The nanobody in this study covers a mostly helical surface of a TetR family transcriptional regulator from Cyanophyceae. The patch mixes nonpolar and charged side chains and takes in loops, including the one at the target's N-terminus.

Target sequence: MATPLSVDVNSPKAQQILTGVRDVFLDMGYEGASTDKLARAAGVSKGTLYNYFPDKETLFIAFVEGECRKQAALIFKVKDQSADIETVLREIAYNYVKMCPSAFIQGLYRLALAEATRFPALARTFYDSGPDLASRRMVQLLAGAVAKGDLKIDDLDMAAHHFAQLCKADLFEKCLFQVKLSVTPEEIKRIANSAVDVFLRAYRVCR

Starting nanobody: QVQLVESGGGLVQPGRSLRLSCAASGYKIYLYTLAWYRQAPGKQRELVASISLLGFADYADSVKGRFTISRDNGKNTVYLQMNSLKPEDTAVYYCNVLNSDYWGQGTQVTVSS

Predicted structure:
Amino acid sequence: MATPLSVDVNSPKAQQILTGVRDVFLDMGYEGASTDKLARAAGVSKGTLYNYFPDKETLFIAFVEGECRKQAALIFKVKDQSADIETVLREIAYNYVKMCPSAFIQGLYRLALAEATRFPALARTFYDSGPDLASRRMVQLLAGAVAKGDLKIDDLDMAAHHFAQLCKADLFEKCLFQVKLSVTPEEIKRIANSAVDVFLRAYRVCR
Amino acid sequence: QVQLVESGGGLVQPGRSLRLSCAASGYKIYLYTLAWYRQAPGKQRELVASISLLGFADYADSVKGRFTISRDNGKNTVYLQMNSLKPEDTAVYYCNVLNSDYWGQGTQVTVSS
């Protein structure tokens, strides 16, 4: 039996709650964030909190979606959309690699992997709003570059995956396993530039 | 167990509109991103539109500006409003959880003069 959601999670009040709970979830994680602390941080009663988000799982999943979509938007925020494809890709790669050391994103990635079978809605939300959304945006960008004659790509979906995986070289896994706890802008730039160099060697139109 | 049942397909003339409906059931189905896919004869199934719990919609380039996905979480229903239909929109349309392997029967949309 399907249980409907009784209120609109897009309403101004729901968005106020999602904004207000951010620091509690970032500081304490899912298990450590009590409903009392969440309601207090959101500036609402527990009753009001439950009217919008019937349980902590629903609230957390809505929060995860919002944060993942913000990160995906930041990845694709470039200074000059009309710049050549190499310049655009280097900015995107830098933004992508810069996201790697984020304690919140790393924590969500670990949680999603560990709990995928037990909490499929969380795992799917993380994937759909994070990696999958970023891949779909990359496909759109790459398709435009192919249409302009700048790149030659037979499989746009696979090329988008290649780009994302190249950006995860070295630092992403070290951060995920907490072997490396901080990174410098120089380290980020090294990985991002290497990712783009390899990608363009494979997909740039030959002269 | 998630179940999604499509309806609202039919035969229409080019330039006309149709509204597809999808009745979704399953534990807390509102948490999931729901999507419409389509498959034309001899072609691969393609994502047409998706809508998340927070209401973010994404569209295939071929339908942007013409199609609108929406959801009513109070009824666990997802809609696809298809305006300015073209013959190339002819396909079986499927509703599903985004990135799921399950496929129902779908609903046929035929755009022909």

Every structure and binding verdict here comes from computation, not experiment. Numbering is sequential along each chain, with no antibody scheme. Edits are always to the binder, and each variant is compared with the template, the best design so far.

Problem: What verdict would you give Y to V at position 30, in CDR1?

Solution: Very unfavourable; predicted binding falls sharply. Binder Y30 rests against target T3, P4 and L5 and hydrogen-bonds to T58. With valine, the complex cannot be modelled reliably, perhaps because this short side chain offers neither the ring's reach nor a polar tip.

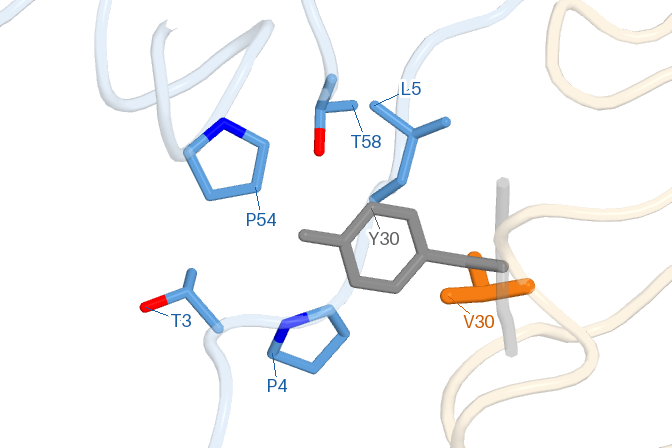
Y to V at position 30 near target P4, L5 and T58, with the old side chain gray, the new one orange and target residues blue. The close-ups each come from a single predicted structure, whose polar contacts are dashed; the text goes by what most predictions agree on, which may be fewer bonds.

Problem: Gain, loss or no change from S to Y at position 52 (CDR2) with N to Y at position 99 (CDR3)?

Solution: A large predicted loss. Binder Y52 trades serine's hydrogen bond to target E65 for one to R136, and lies against E65 and D128. Binder Y99 keeps a bond to target D132 and touches Y127, but gives up the bond to D128. Bulky rings may suit these acidic spots poorly, though neither edit can be blamed alone.

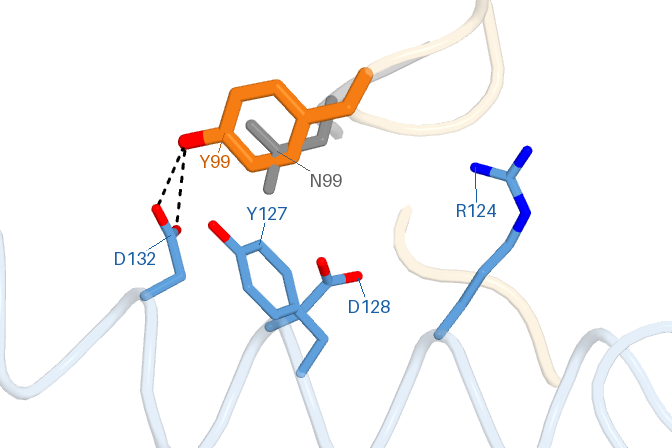
N to Y at position 99 near target Y127, D128 and D132.

Problem: Verdict on L to I at position 98, in CDR3?

Solution: Strongly detrimental, as predicted. Binder L98 leans on target D128 while its backbone hydrogen-bonds to R124. With isoleucine, no dependable binding arrangement emerges. Branching next to the backbone may disturb the loop, but the contacts cannot confirm that.

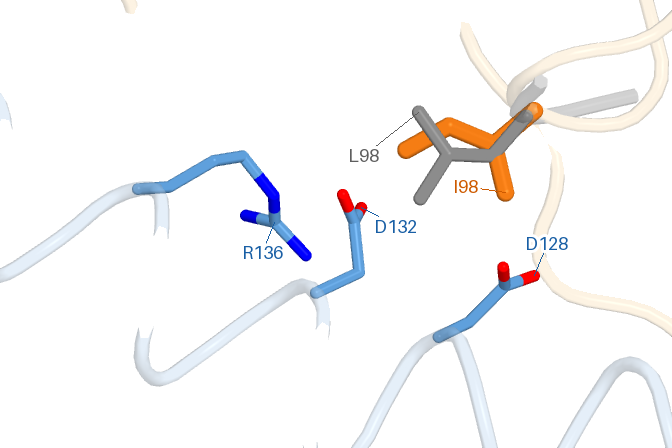
L to I at position 98 near target D128, D132 and R136.

Problem: Is G to A at position 26, in CDR1, a help, a hindrance, or neither?

Solution: A help to predicted binding, and this variant becomes the template. Glycine only grazes target A2 and T3, and alanine makes no lasting contact. Elsewhere, binder L53 gains target I61, binder N99 gains Y127 and a backbone hydrogen bond to R124, and binder V97 loses R124. The benefit seems indirect, perhaps from a stiffer loop.

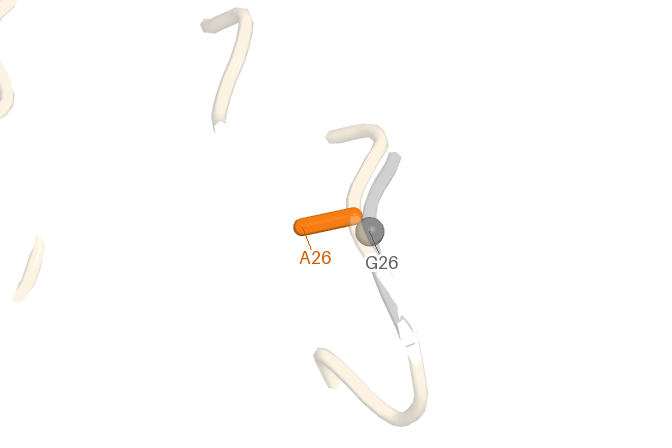
G to A at position 26, with no target residue close enough to draw.

Problem: What verdict would you give Y to F at position 30 (CDR1) with F to P at position 56 (CDR2)?

Solution: Unfavourable; predicted binding drops a long way. Lacking the hydroxyl, binder F30 still touches target L5 and T58 but loses the hydrogen bond to T58 and the contact with P4. Proline meets target R69 as phenylalanine does, yet constrains the backbone. Either edit could be responsible.

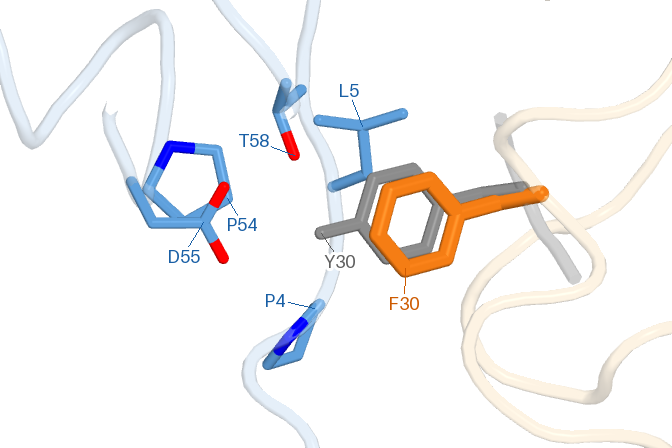
Y to F at position 30 near target P4, L5 and T58.

Problem: Gain, loss or no change from G to L at position 55 (CDR2) with L to Y at position 98 (CDR3)?

Solution: A predicted gain, and both edits join A26 in the template. Binder L55 reaches target V9 and N10, where glycine has no regular partner. Binder Y98 keeps leucine's contact with target D128 and adds hydrogen bonds to D132 and R136, plus a backbone bond to R124. Binder N99 meanwhile lets go of target Y127 and D132. A hydroxyl that both donates and accepts plausibly suits this charged patch, but the edits share the credit.

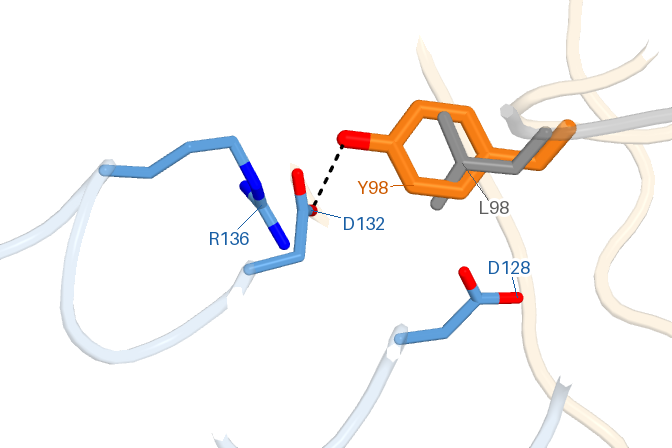
L to Y at position 98 near target D128, D132 and R136.

Problem: Verdict on K to N at position 28, in CDR1?

Solution: Highly detrimental to predicted binding. Binder K28 forms salt bridges with target D55 and E57, whereas the shorter, neutral asparagine merely brushes E57. This acidic spot appears to need a positive charge with some reach.

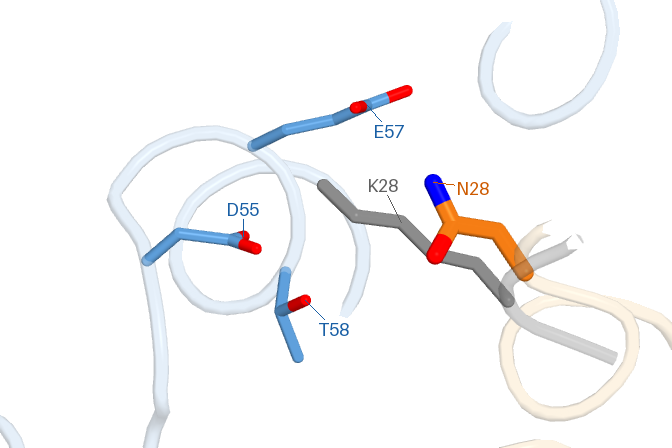
K to N at position 28 near target D55 and E57.

Problem: Would you call L to V at position 53 (CDR2) with S to L at position 100 (CDR3) a help, a hindrance, or neither?

Solution: A major hindrance, by prediction. Binder V53 keeps target I61 and gains a backbone hydrogen bond to E65, but loses A62. Binder L100 settles against target R124, which serine hardly reaches. In CDR1, K28 loses target D55 and Y30 loses T58. That wider loosening may explain the result, whichever edit causes it.

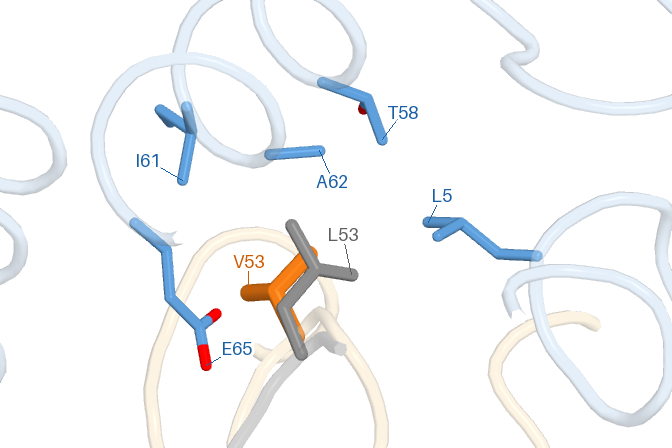
L to V at position 53 near target I61, A62 and E65.

Problem: What verdict would you give L to T at position 53, in CDR2?

Solution: Very unfavourable; expected binding goes well down. Leucine nestles against target I61 and A62, while threonine only skims I61 and E65. Binder K28 again loses target D55, and binder Y30 loses L5 and its bond to T58. New polar contacts, from binder Y30 to target D55 and binder D58 to target R69, do not compensate. Threonine is probably too small and polar for this nonpolar spot.

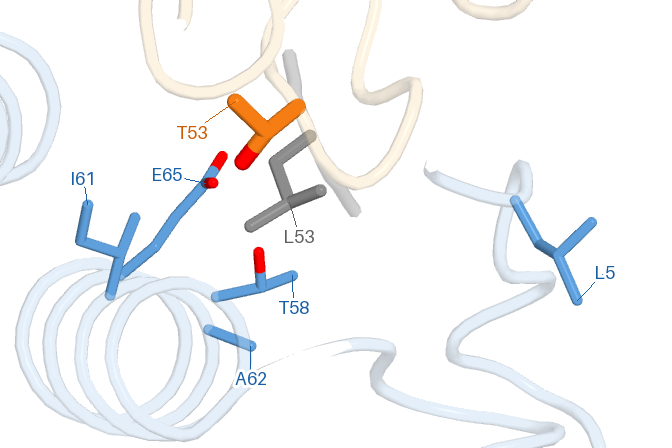
L to T at position 53 near target I61, A62 and E65.

Problem: Gain, loss or no change from Y to V at position 30 (CDR1) with S to H at position 52 (CDR2)?

Solution: A heavy predicted loss. The template's hydrogen bonds run from Y30 to target T58 and from S52 to target E65, but this variant cannot be placed with any certainty. Valine at 30 is costly alone in the starting design, so little can be concluded about histidine.

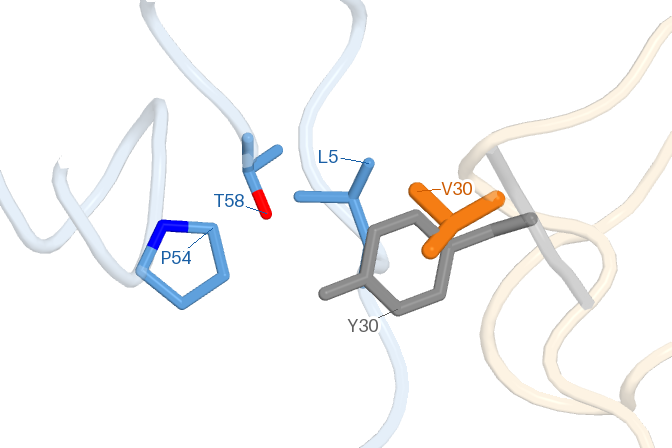
Y to V at position 30, overlaid on the template's pose near target L5, P54 and T58.

Problem: Verdict on L to K at position 54 (CDR2) with S to W at position 100 (CDR3)?

Solution: Markedly detrimental in the model. Binder K54 keeps target A62 and E65 and adds a backbone bond to N10, but loses leucine's contact with V9. Binder W100 lies against target R124, while binder N99 loses its backbone bond there. Among other shifts, binder L53 leaves target I61. A charge near nonpolar V9 may be unwelcome, or tryptophan may crowd CDR3.

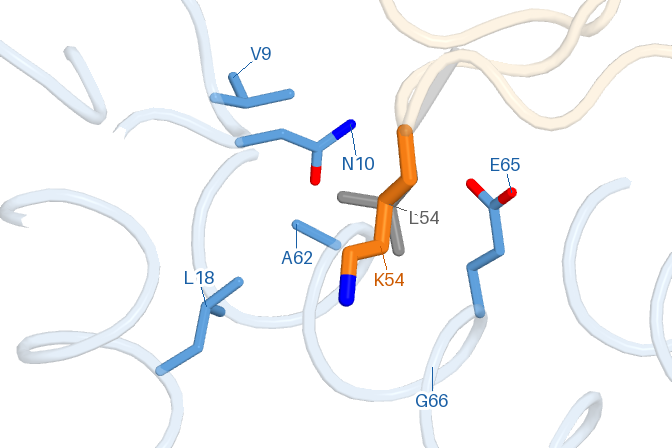
L to K at position 54 near target V9, N10, A62 and E65.

Problem: Help, hindrance or neither from L to P at position 53 with L to D at position 54, both in CDR2?

Solution: A severe predicted hindrance. The leucines together cover target V9, I61, A62 and E65, and the variant yields no trustworthy complex. Proline may distort the loop and aspartate may repel target E65, but their effects cannot be separated.

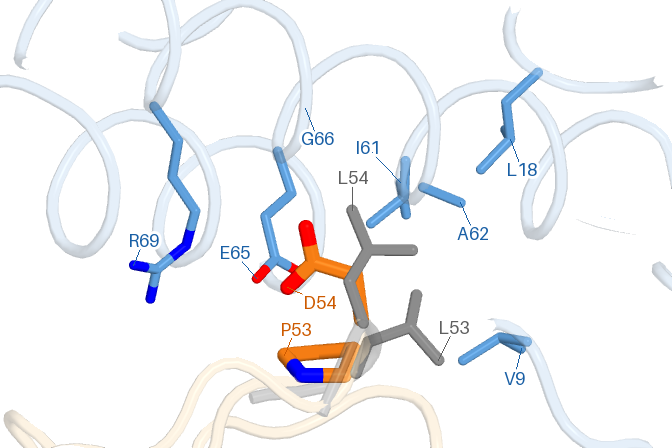
L to P at position 53 and L to D at position 54, overlaid on the template's pose near target V9, I61, A62 and E65.

Problem: What verdict would you give L to Q at position 55, in CDR2?

Solution: Neutral; predicted binding is about flat, and the template keeps leucine. Glutamine gives up the contacts with target V9 and N10 at little cost. This suggests that the earlier paired gain owes more to Y98 than to those contacts.

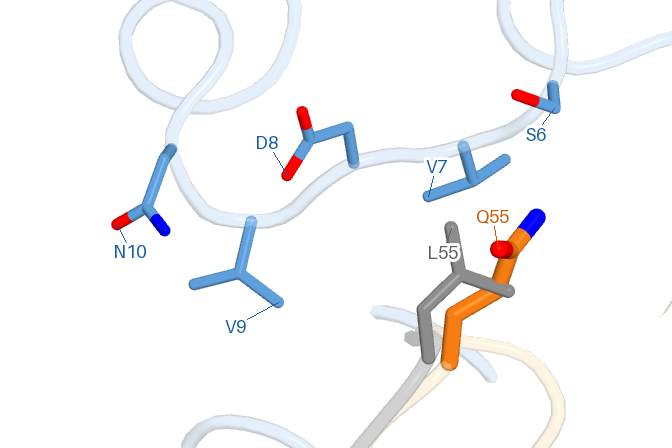
L to Q at position 55 near target D8, V9 and N10.

Problem: Gain, loss or no change from Y to N at position 30 with L to M at position 31, both in CDR1?

Solution: A steep predicted loss. In the template, Y30 holds target L5 and T58, and L31 sits against target T58, I61 and A121. The variant finds no convincing placement. Losing the ring is a plausible cause, though methionine may contribute.

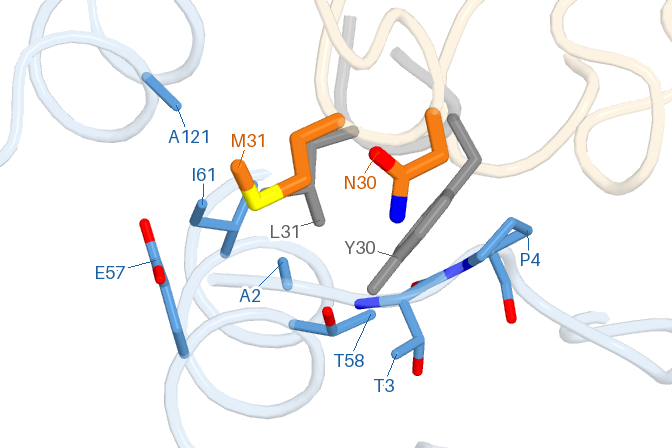
Y to N at position 30 and L to M at position 31 near target T58, I61 and A121.

Problem: Verdict on L to Y at position 53, in CDR2?

Solution: Neutral by prediction, so leucine stays. Tyrosine keeps target A62 and exchanges I61 for V9 and T58. Its ring seems to supply the nonpolar bulk that valine and threonine lack.

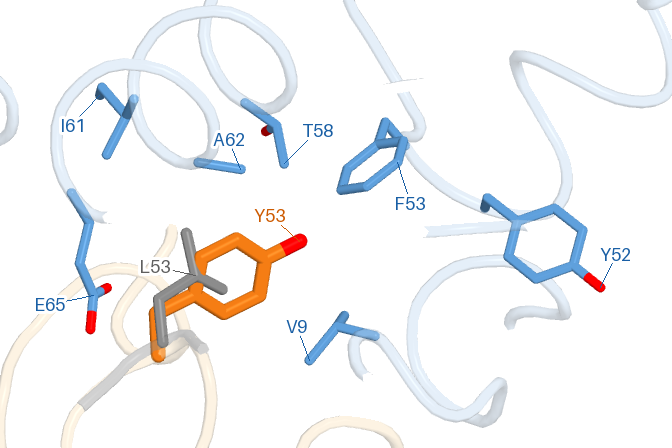
L to Y at position 53 near target V9, T58, I61 and A62.

Problem: Could you give me your verdict on Y to W at position 30, in CDR1: a help, a hindrance, or neither?

Solution: A predicted hindrance, though milder than the other variants at this position. Tryptophan keeps target L5 and the hydrogen bond to T58, and spreads onto A2, T3, P4 and P54. An aromatic donor may preserve part of tyrosine's role, but the contacts do not explain the remaining shortfall.

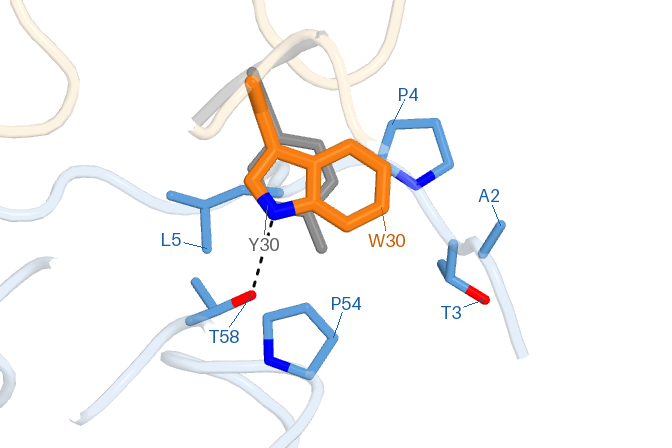
Y to W at position 30 near target P4, L5, P54 and T58.

The best design overall carries G to A at position 26, G to L at position 55 and L to Y at position 98. It is predicted to bind far better than the start, with a confidently modelled interface.

Final nanobody: QVQLVESGGGLVQPGRSLRLSCAASAYKIYLYTLAWYRQAPGKQRELVASISLLLFADYADSVKGRFTISRDNGKNTVYLQMNSLKPEDTAVYYCNVYNSDYWGQGTQVTVSS

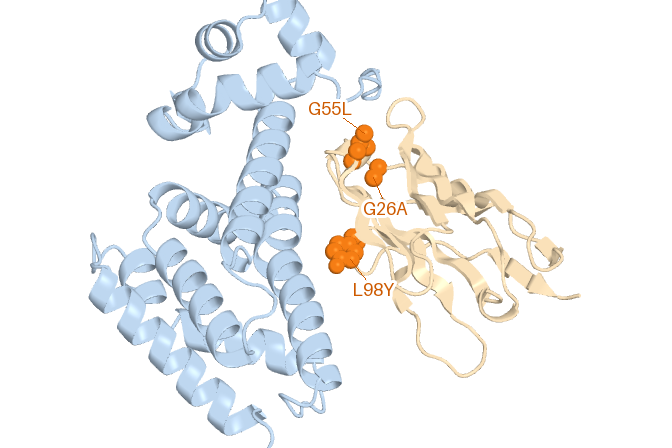
The final complex, with the target pale blue, the binder pale orange and side chains that differ from the start as orange spheres.

In CDR1, the predictions favour alanine over glycine at 26, a positive charge at 28 facing target D55 and E57, and tyrosine at 30 bridging target L5 and T58. In CDR2, they favour leucine or tyrosine at 53 beside target A62, while position 55 accepts leucine or glutamine. In CDR3, they point to tyrosine at 98, bonding with target D132 and R136. Binder L31, S52, L54, F56 and N99 also carry the interface and look worth keeping, though they are altered only in paired edits.

The predictions argue against a short, neutral side chain at 28, replacing tyrosine at 30, and side chains that branch next to the backbone at 53 or 98. More tentatively, they discourage proline in CDR2, a charge at 54 and added bulk at 52, 99 or 100.